The target was an RNA-binding S4 domain-containing protein from the Terrabacteria group.

Target sequence: MRVDKYLQISQLVRRRVMAQRLCDAGRIQINERRAKPAAPVAVGDVLDVNLGERRLRVRVLHLPASPREAARTAPFEILDQERTGRWP

Starting antibody Fv, with each chain numbered sequentially: VH: EVQLQQSGAELVKPGASVKLSCTASGFSVRRYAIHWVKQRPEQGLEWIGRISIGLSQIKYDPKFQGKATITADTSSNTAYLQLSSLTSEDTAVYYCARDHRMGYWGQGTTLTVSS VL: DIVLTQSQKFMSTSVGDRVSVTCKASQNIVVFLAWYQQKPGQSPKALIYSASRRHSGVPDRFTGSGSGTDFTLTISNVQSEDLAEYFCQQDYGTPWTFGGGTKLEIK

Backbone model:
């Protein structure tokens, strides 16, 4: 599964176009490496997701086939987070 | 480069308390959780717990509830492990490690509990 | 607690050989299994995460495999510096737990 789709289907990012923009801006990493929108995601991968004012690190638990599956069983766990911008 | 520098060896009497430190460089303890691990030759490696400042979360193995207290100070970028009511069972090497696959470990702190 | 069993406590091999270290989990942990190397007098060094992925700087001769309950660390073309103890560790559920270790002796 492409990382841009995974981010959208898991609801880490609302729209797939925004997920693509984040990847292009270098704000998405898979296992500490910058990811292109088409980069593959596997179970056990760690995603670093920089949403601007919030930065998340998540571990992929499964690859959902649909938004309903993602809502039924959490596709990731949050490993850590940080609020950025005006935060010290 | 990512480094974890631990405090020096400790020799303490039974019943006392000790506070071990783990100072991070190359990353912020605000962004990565710090784990503590106990090692004894006969019992191997035992996970004590972790602190995540970003999640406002401290987790312990139930075996260490009441024995261990994990804290961190963001201004000094340092995590701490306090051990109370020390006994000979607490004689061990204690490691700190950075979260997510524990890819970075401190050098270890030897604690000896002896009368 | 999730128990990890490394059935071989000691293994002996020779330079150039291929050796496999096994780890069995007491329940399905999917791929959430790591491997560590600890040389005498040193802290653990991470080798493998997520069952099969090498950490940065780890030689290609170290490969991890398995999923579910049965996991293997394979060392190909064993070198003299591979003299160490090897531990598996699960991060599927808290408390995180380690295997009992496998000491690799090189003749």
């Amino acid at each position: 599964m492409r990382v841009d789709k995974y981010l959208q289907i898991s609801q880490l990012v609302r729209r797939r176009v925004m997920a693509q923009r984040l990847c292009d801006a270098g704000r998405i990493q898979i296992n500490e490496r910058r990811a292109k929108p088409a980069a593959p995601v596997a179970v056990g991968d760690v995603l670093d997701v920089n949403l601007g004012e919030r930065r998340l690190r998540v571990r992929v638990l499964h690859l959902p086939a649909s938004p309903r599956e993602a809502a039924r069983t959490a596709p990731f766990e949050i490993l850590d987070q940080e609020r950025t911008g005006r935060w010290p | 480069e990512v480094q974890l520098q631990q405090s020096g060896a400790e020799l303490v009497k039974p019943g006392a308390s000790v506070k071990l430190s783990c100072t991070a460089s190359g990353f912020s303890v605000r962004r990565y959780a710090i784990h503590w691990v106990k090692q004894r030759p006969e019992q191997g490696l035992e996970w004590i717990g972790r602190i995540s400042i970003g999640l406002s979360q401290i987790k312990y193995d139930p075996k260490f509830q009441g024995k261990a207290t994990i804290t961190a100070d963001t201004s000094s970028n340092t995590a701490y492990l306090q051990l109370s009511s020390l006994t000979s069972e607490d004689t061990a090497v204690y490691y700190c490690a950075r979260d997510h696959r524990m890819g970075y470990w401190g050098q270890g702190t030897t604690l000896t509990v002896s009368s | 607690d999730i128990v990890l069993t490394q059935s071989q406590k000691f293994m002996s091999t020779s330079v150039g050989d291929r050796v496999s270290v096994t780890c069995k989990a007491s329940q399905n942990i999917v791929v959430f299994l790591a491997w560590y190397q600890q040389k005498p007098g040193q802290s653990p060094k991470a080798l493998i995460y997520s069952a099969s992925r090498r950490h940065s700087g780890v030689p290609d001769r170290f490969t991890g495999s398995g999923s579910g309950t049965d996991f293997t660390l394979t060392i190909s073309n064993v070198q003299s510096e591979d003299l160490a103890e090897y531990f598996c560790q699960q991060d599927y559920g808290t408390p995180w737990t380690f295997g009992g270790g496998t000491k690799l002796e090189i003749k």

None of these binders was made or tested, so every structure and binding effect here is a prediction.

## Round 1: heavy 55 and light 92

With L to R at heavy position 55 and Y to W at light position 92, predicted affinity sank below that of the starting design. In CDR-H2, leucine had rested against target D80 and Q81. Arginine lay against L79 and D80 but formed no salt bridge, so its charge may have gone unrewarded. In CDR-L3, either ring only grazed target R59. Neither substitution was kept.

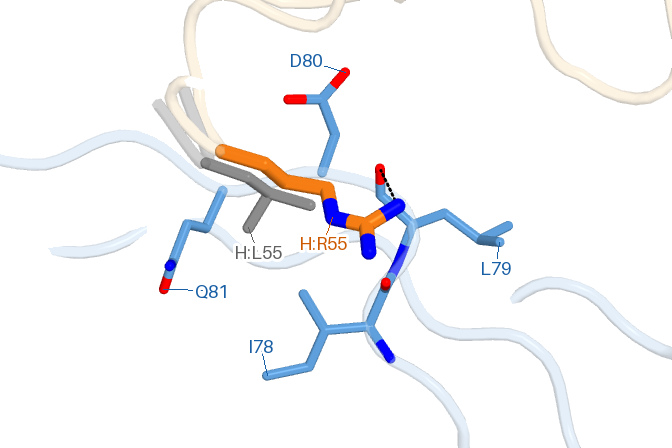
L to R at heavy 55 near target L79, D80 and Q81, with the old side chain gray, the new one orange and target residues blue. Here and below, any dashes link polar atoms that lie close in one sampled model; the text follows the consensus of the predictions, so the two can differ.

## Round 2: heavy 54 and light 92

After G to R at heavy position 54 and Y to T at light position 92, the modelled interface was far less stable, and both were dropped. Heavy G54 had made a backbone hydrogen bond to target Q81, while light Y92 only brushed target R59. The variant could not be placed reliably. Perhaps CDR-H2 needed glycine's small size or backbone freedom.

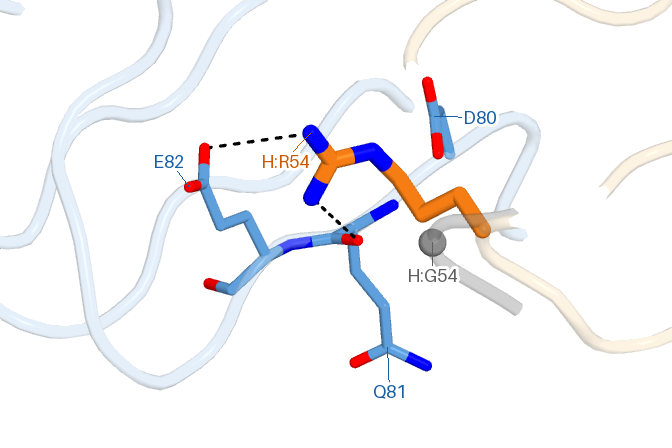
G to R at heavy 54, with target D80, Q81 and E82.

## Round 3: heavy 31 and 52

Changing R to K at heavy position 31 and S to G at heavy position 52 gave a binder predicted to be far inferior to the start. In CDR-H1, R31 had formed salt bridges with target D48 and E82, while heavy S52 hydrogen-bonded to target D80. No dependable structure emerged, but lysine lacks arginine's broad, forked tip, and glycine has no hydroxyl to offer. The starting design stayed.

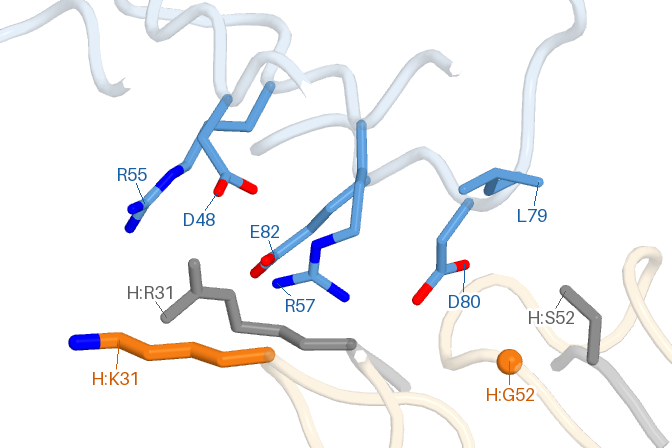
R to K at heavy 31 and S to G at heavy 52, with target D48, R57, D80 and E82.

## Round 4: light 31 and 53

Next came V to Y at light position 31 and R to F at light position 53. This variant was predicted to bind much more weakly and was set aside. The valine had touched target V43, and the CDR-L2 arginine had paired with target D45. The new binding arrangement was uncertain, though phenylalanine cannot form that salt bridge and tyrosine may have been too bulky.

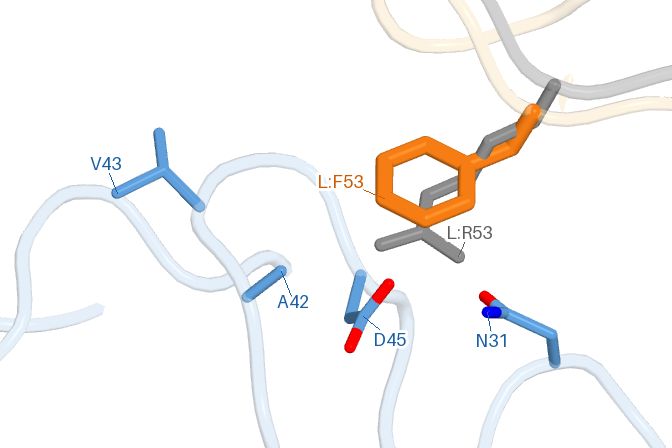
R to F at light 53, with target N31, V43 and D45.

## Round 5: heavy 100 and light 30

Substituting H to Y at heavy position 100 and V to R at light position 30 appeared to improve predicted binding. In CDR-H3, histidine had leaned on target R57 and L79. Tyrosine sat against E32, V46 and R57 and hydrogen-bonded to E32. In CDR-L1, valine had hardly reached target V43, whereas the longer arginine donated a hydrogen bond to the backbone of target L61. Either new bond could have helped, and both substitutions were carried forward.

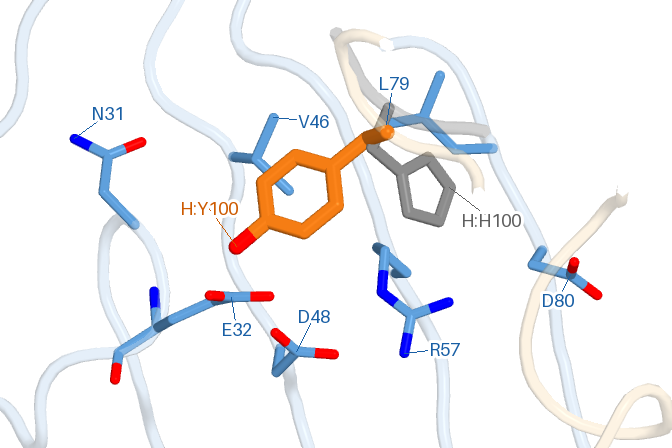
H to Y at heavy 100, with target E32, V46, R57 and L79.

## Round 6: heavy 50 and light 30

Built into the best design so far, R to I at heavy position 50 and R to L at light position 30 loosened predicted binding. The arginines had hydrogen-bonded to the target backbone at L79 and L61, respectively. Hydrocarbon side chains cannot do that, and neither replacement kept a lasting contact, which may explain the decline. Both arginines stayed.

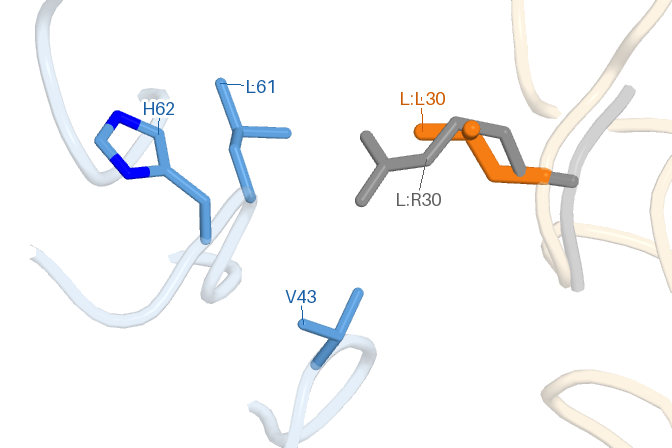
R to L at light 30, with target V43, L61 and H62.

## Round 7: heavy 55 and 100

With L to I at heavy position 55 and Y to F at heavy position 100, predicted affinity rose above that of the best design so far. Isoleucine held on to target L79 and D80 but let go of Q81. Phenylalanine gave up the hydrogen bond to target E32 and nestled against N31, E32 and V46, suggesting that tyrosine's hydroxyl was dispensable. Elsewhere, heavy R31 gained a salt bridge to target D80, while heavy A33 lost its backbone bond there. Both substitutions were kept, though neither could be credited alone.

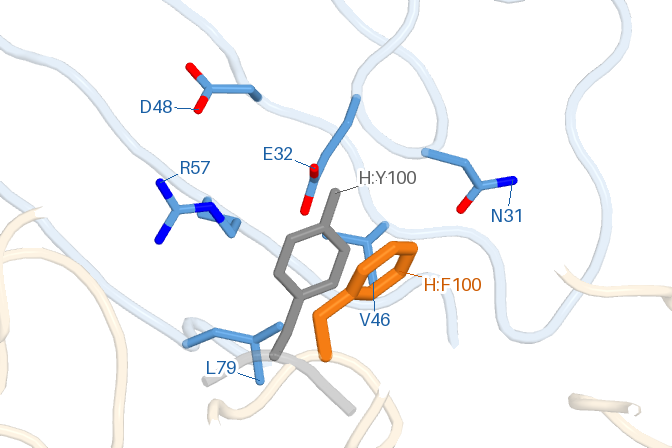
Y to F at heavy 100, with target N31, E32 and V46.

## Round 8: heavy 32 and 55

The computed interface after Y to D at heavy position 32 and I to T at heavy position 55 was far less stable. The CDR-H1 tyrosine had lain against target R57 and hydrogen-bonded to it. Aspartate formed a salt bridge there but also sat near the negative target E32, while threonine touched only target L79. Repulsion and lost packing may have outweighed the new charge pair. Both were discarded.

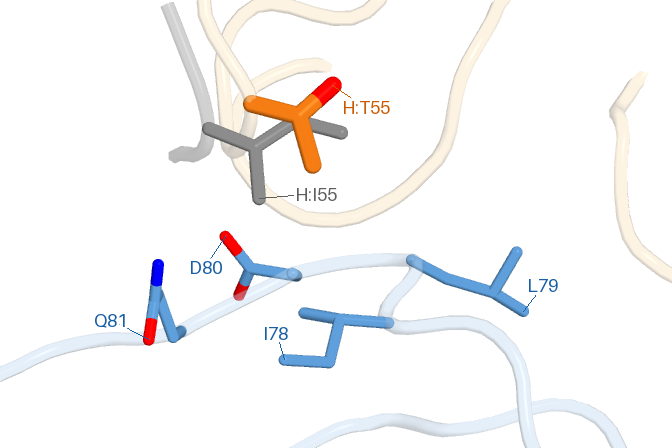
I to T at heavy 55, with target L79, D80 and Q81.

## Round 9: heavy 54 and 104

Changing G to R at heavy position 54 and Y to L at heavy position 104 was expected to make a far poorer binder than the best design so far. The glycine had only skimmed target D80 and Q81, and the CDR-H3 tyrosine had skimmed target E32. As in round 2, a variant with arginine at heavy 54 had no trustworthy placement, hinting again that the loop needed glycine. Neither change survived.

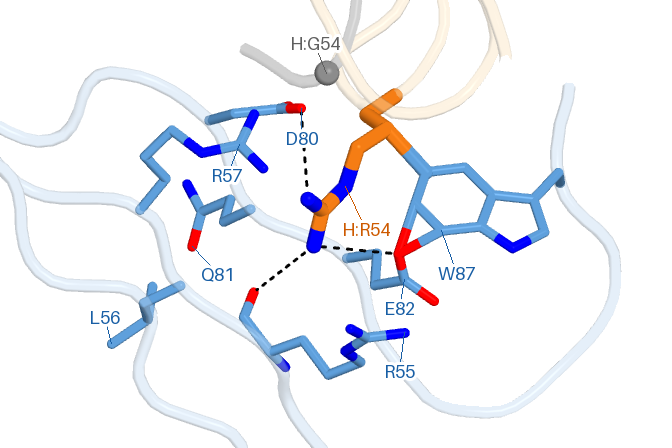
G to R at heavy 54, with target R55, D80, Q81 and E82.

## Round 10: heavy 101 and light 49

This round tried R to Y at heavy position 101 and Y to N at light position 49. The variant was predicted to bind more strongly than the best design so far. Both old residues had hydrogen-bonded to target N31. The new CDR-H3 tyrosine instead bonded to the backbone of target G44 and rested on R59, while the framework asparagine made no consistent contact. A ring that both packs and reaches the backbone plausibly suited this spot, although the smaller light residue may also have helped. Both were adopted.

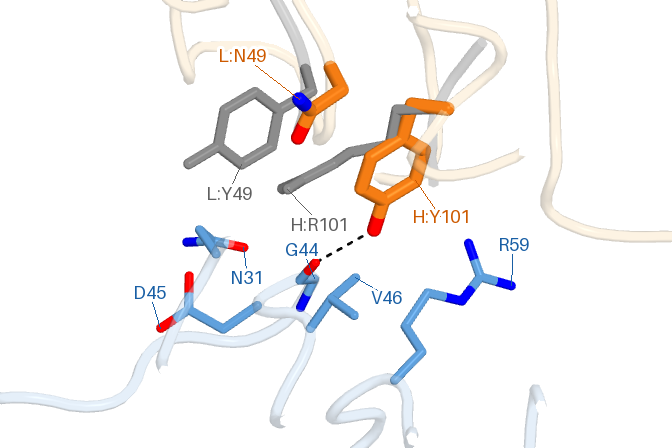
R to Y at heavy 101 and Y to N at light 49, with target N31, G44 and R59.

## Round 11: heavy 104 and light 31

Substituting Y to D at heavy position 104 and V to T at light position 31 appeared to impair predicted binding severely. Aspartate lost tyrosine's faint contact with target E32, threonine grazed target V43 as valine had, and heavy R31 stopped packing against target E82. These small differences did not explain so large a drop. The pair was rejected.

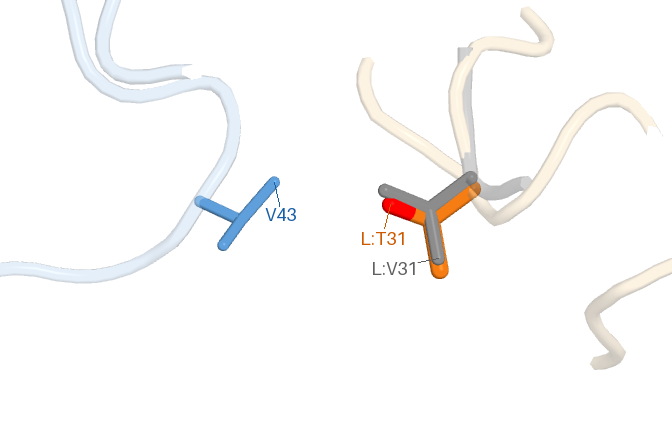
V to T at light 31, with target V43.

## Round 12: heavy 100 and 101

Introduced into the best design so far, F to H at heavy position 100 and Y to R at heavy position 101 loosened modelled binding. Both restored starting residues. Histidine touched target V46, R57 and L79 rather than N31, E32 and V46, and arginine traded target G44 and R59 for N31. This suggested that F100 and Y101 mattered, at least as a pair, and they stayed.

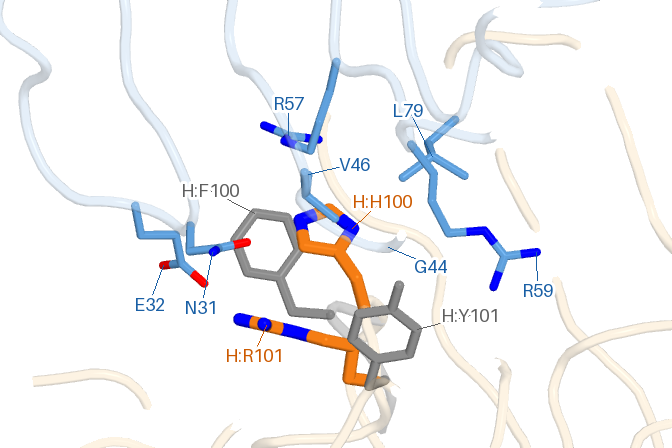
F to H at heavy 100 and Y to R at heavy 101, with target N31, E32, G44, V46 and R59.

## Round 13: light 32 and 50

With F to V at light position 32 and S to Y at light position 50, expected affinity fell far below that of the best design so far. The CDR-L1 phenylalanine had spanned target V43, R59 and L61, while the serine just reached V43 and G44. Without a reliable structure, lost coverage from valine and crowding from tyrosine were only guesses. Neither was retained.

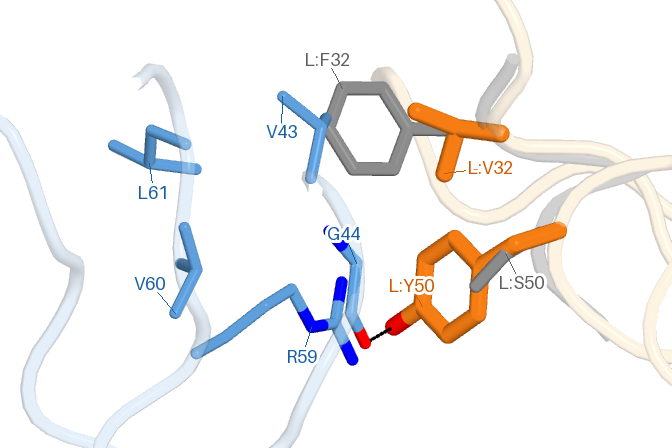
F to V at light 32 and S to Y at light 50, with target V43, G44, R59 and L61.

## Round 14: heavy 55 and 100

After I to R at heavy position 55 and F to W at heavy position 100, the predicted interface was less stable. Arginine hydrogen-bonded to the backbone of target I78 and kept L79, but lost D80. Tryptophan lay against target V46, R57 and L79, as histidine had, so its larger ring may have fitted poorly beside N31 and E32. Both were dropped.

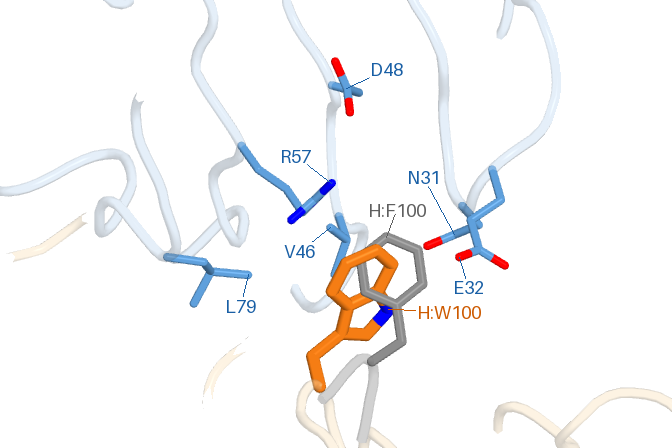
F to W at heavy 100, with target N31, E32, V46, R57 and L79.

## Round 15: heavy 32 and 55

Changing Y to E at heavy position 32 and I to F at heavy position 55 gave a binder computed to be far inferior to the best design so far. Glutamate lost tyrosine's hold on target R57 and, like aspartate earlier, approached the like charge of target E32. The binder shifted, and phenylalanine spread across target R55 to R57 and D80 to E82, while heavy R31 lost its salt bridges to D80 and E82. Broader packing apparently could not compensate, and neither change was kept.

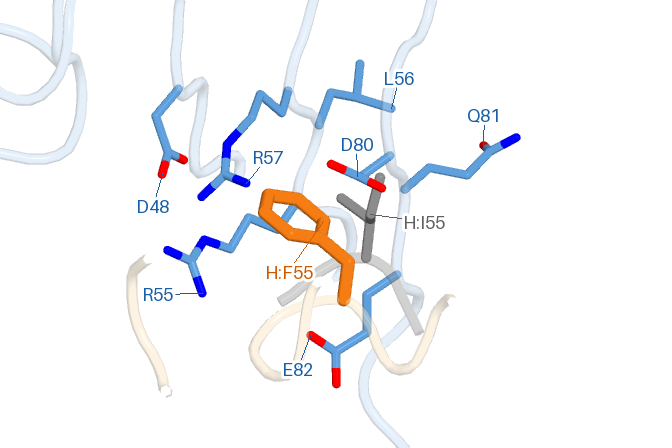
I to F at heavy 55, with the old binder laid onto the new pose, near target R55, R57, D80 and E82.

## Round 16: heavy 104 and light 53

This round paired Y to P at heavy position 104 with R to K at light position 53. The variant was predicted to bind much more weakly and was discarded. Lysine preserved the salt bridge to target D45, but not arginine's packing against N31 and D45 or its bond to the G44 backbone. Proline lost the glancing contact with target E32 and may have distorted CDR-H3, since heavy Y101 also released target G44 and R59.

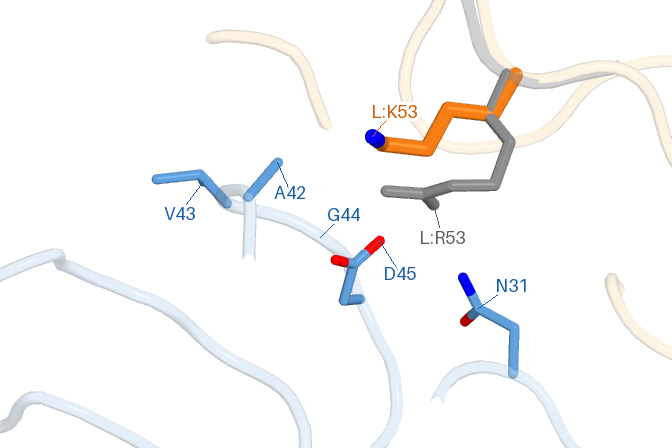
R to K at light 53, with target N31, G44 and D45.

## What the predictions favor

The best design overall came from round 10 and was predicted to bind far better than the start. It carried L to I at heavy 55, H to F at heavy 100, R to Y at heavy 101, V to R at light 30 and Y to N at light 49.

Final sequence: VH: EVQLQQSGAELVKPGASVKLSCTASGFSVRRYAIHWVKQRPEQGLEWIGRISIGISQIKYDPKFQGKATITADTSSNTAYLQLSSLTSEDTAVYYCARDFYMGYWGQGTTLTVSS VL: DIVLTQSQKFMSTSVGDRVSVTCKASQNIRVFLAWYQQKPGQSPKALINSASRRHSGVPDRFTGSGSGTDFTLTISNVQSEDLAEYFCQQDYGTPWTFGGGTKLEIK

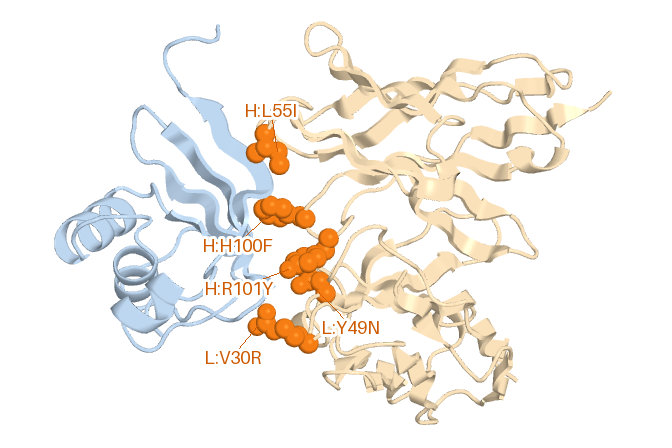
The final complex, with the target pale blue, the binder pale orange and side chains that differ from the start as orange spheres.

Because substitutions came in pairs, preferences at single positions remained inferences. The predictions favored aromatic rings at four sites: heavy F100 against target N31, E32 and V46, heavy Y101 at target G44 and R59, heavy Y32 on target R57, and light F32 across target V43, R59 and L61. Heavy I55 added compact packing against target L79 and D80.

They also favored charges with specific partners. Arginines at heavy 31, heavy 98 and light 53 met the target's acids (D80 and E82, E32, and D45, respectively). Light R30 reached the backbone of target L61, and light D91 paired with target R59, although heavy 98 and light 91 were never varied.

The predictions argued against acids at heavy 32, arginine at heavy 54 or 55, lysine at heavy 31 or light 53, valine at light 32, and replacing heavy Y104, even though it scarcely met the target.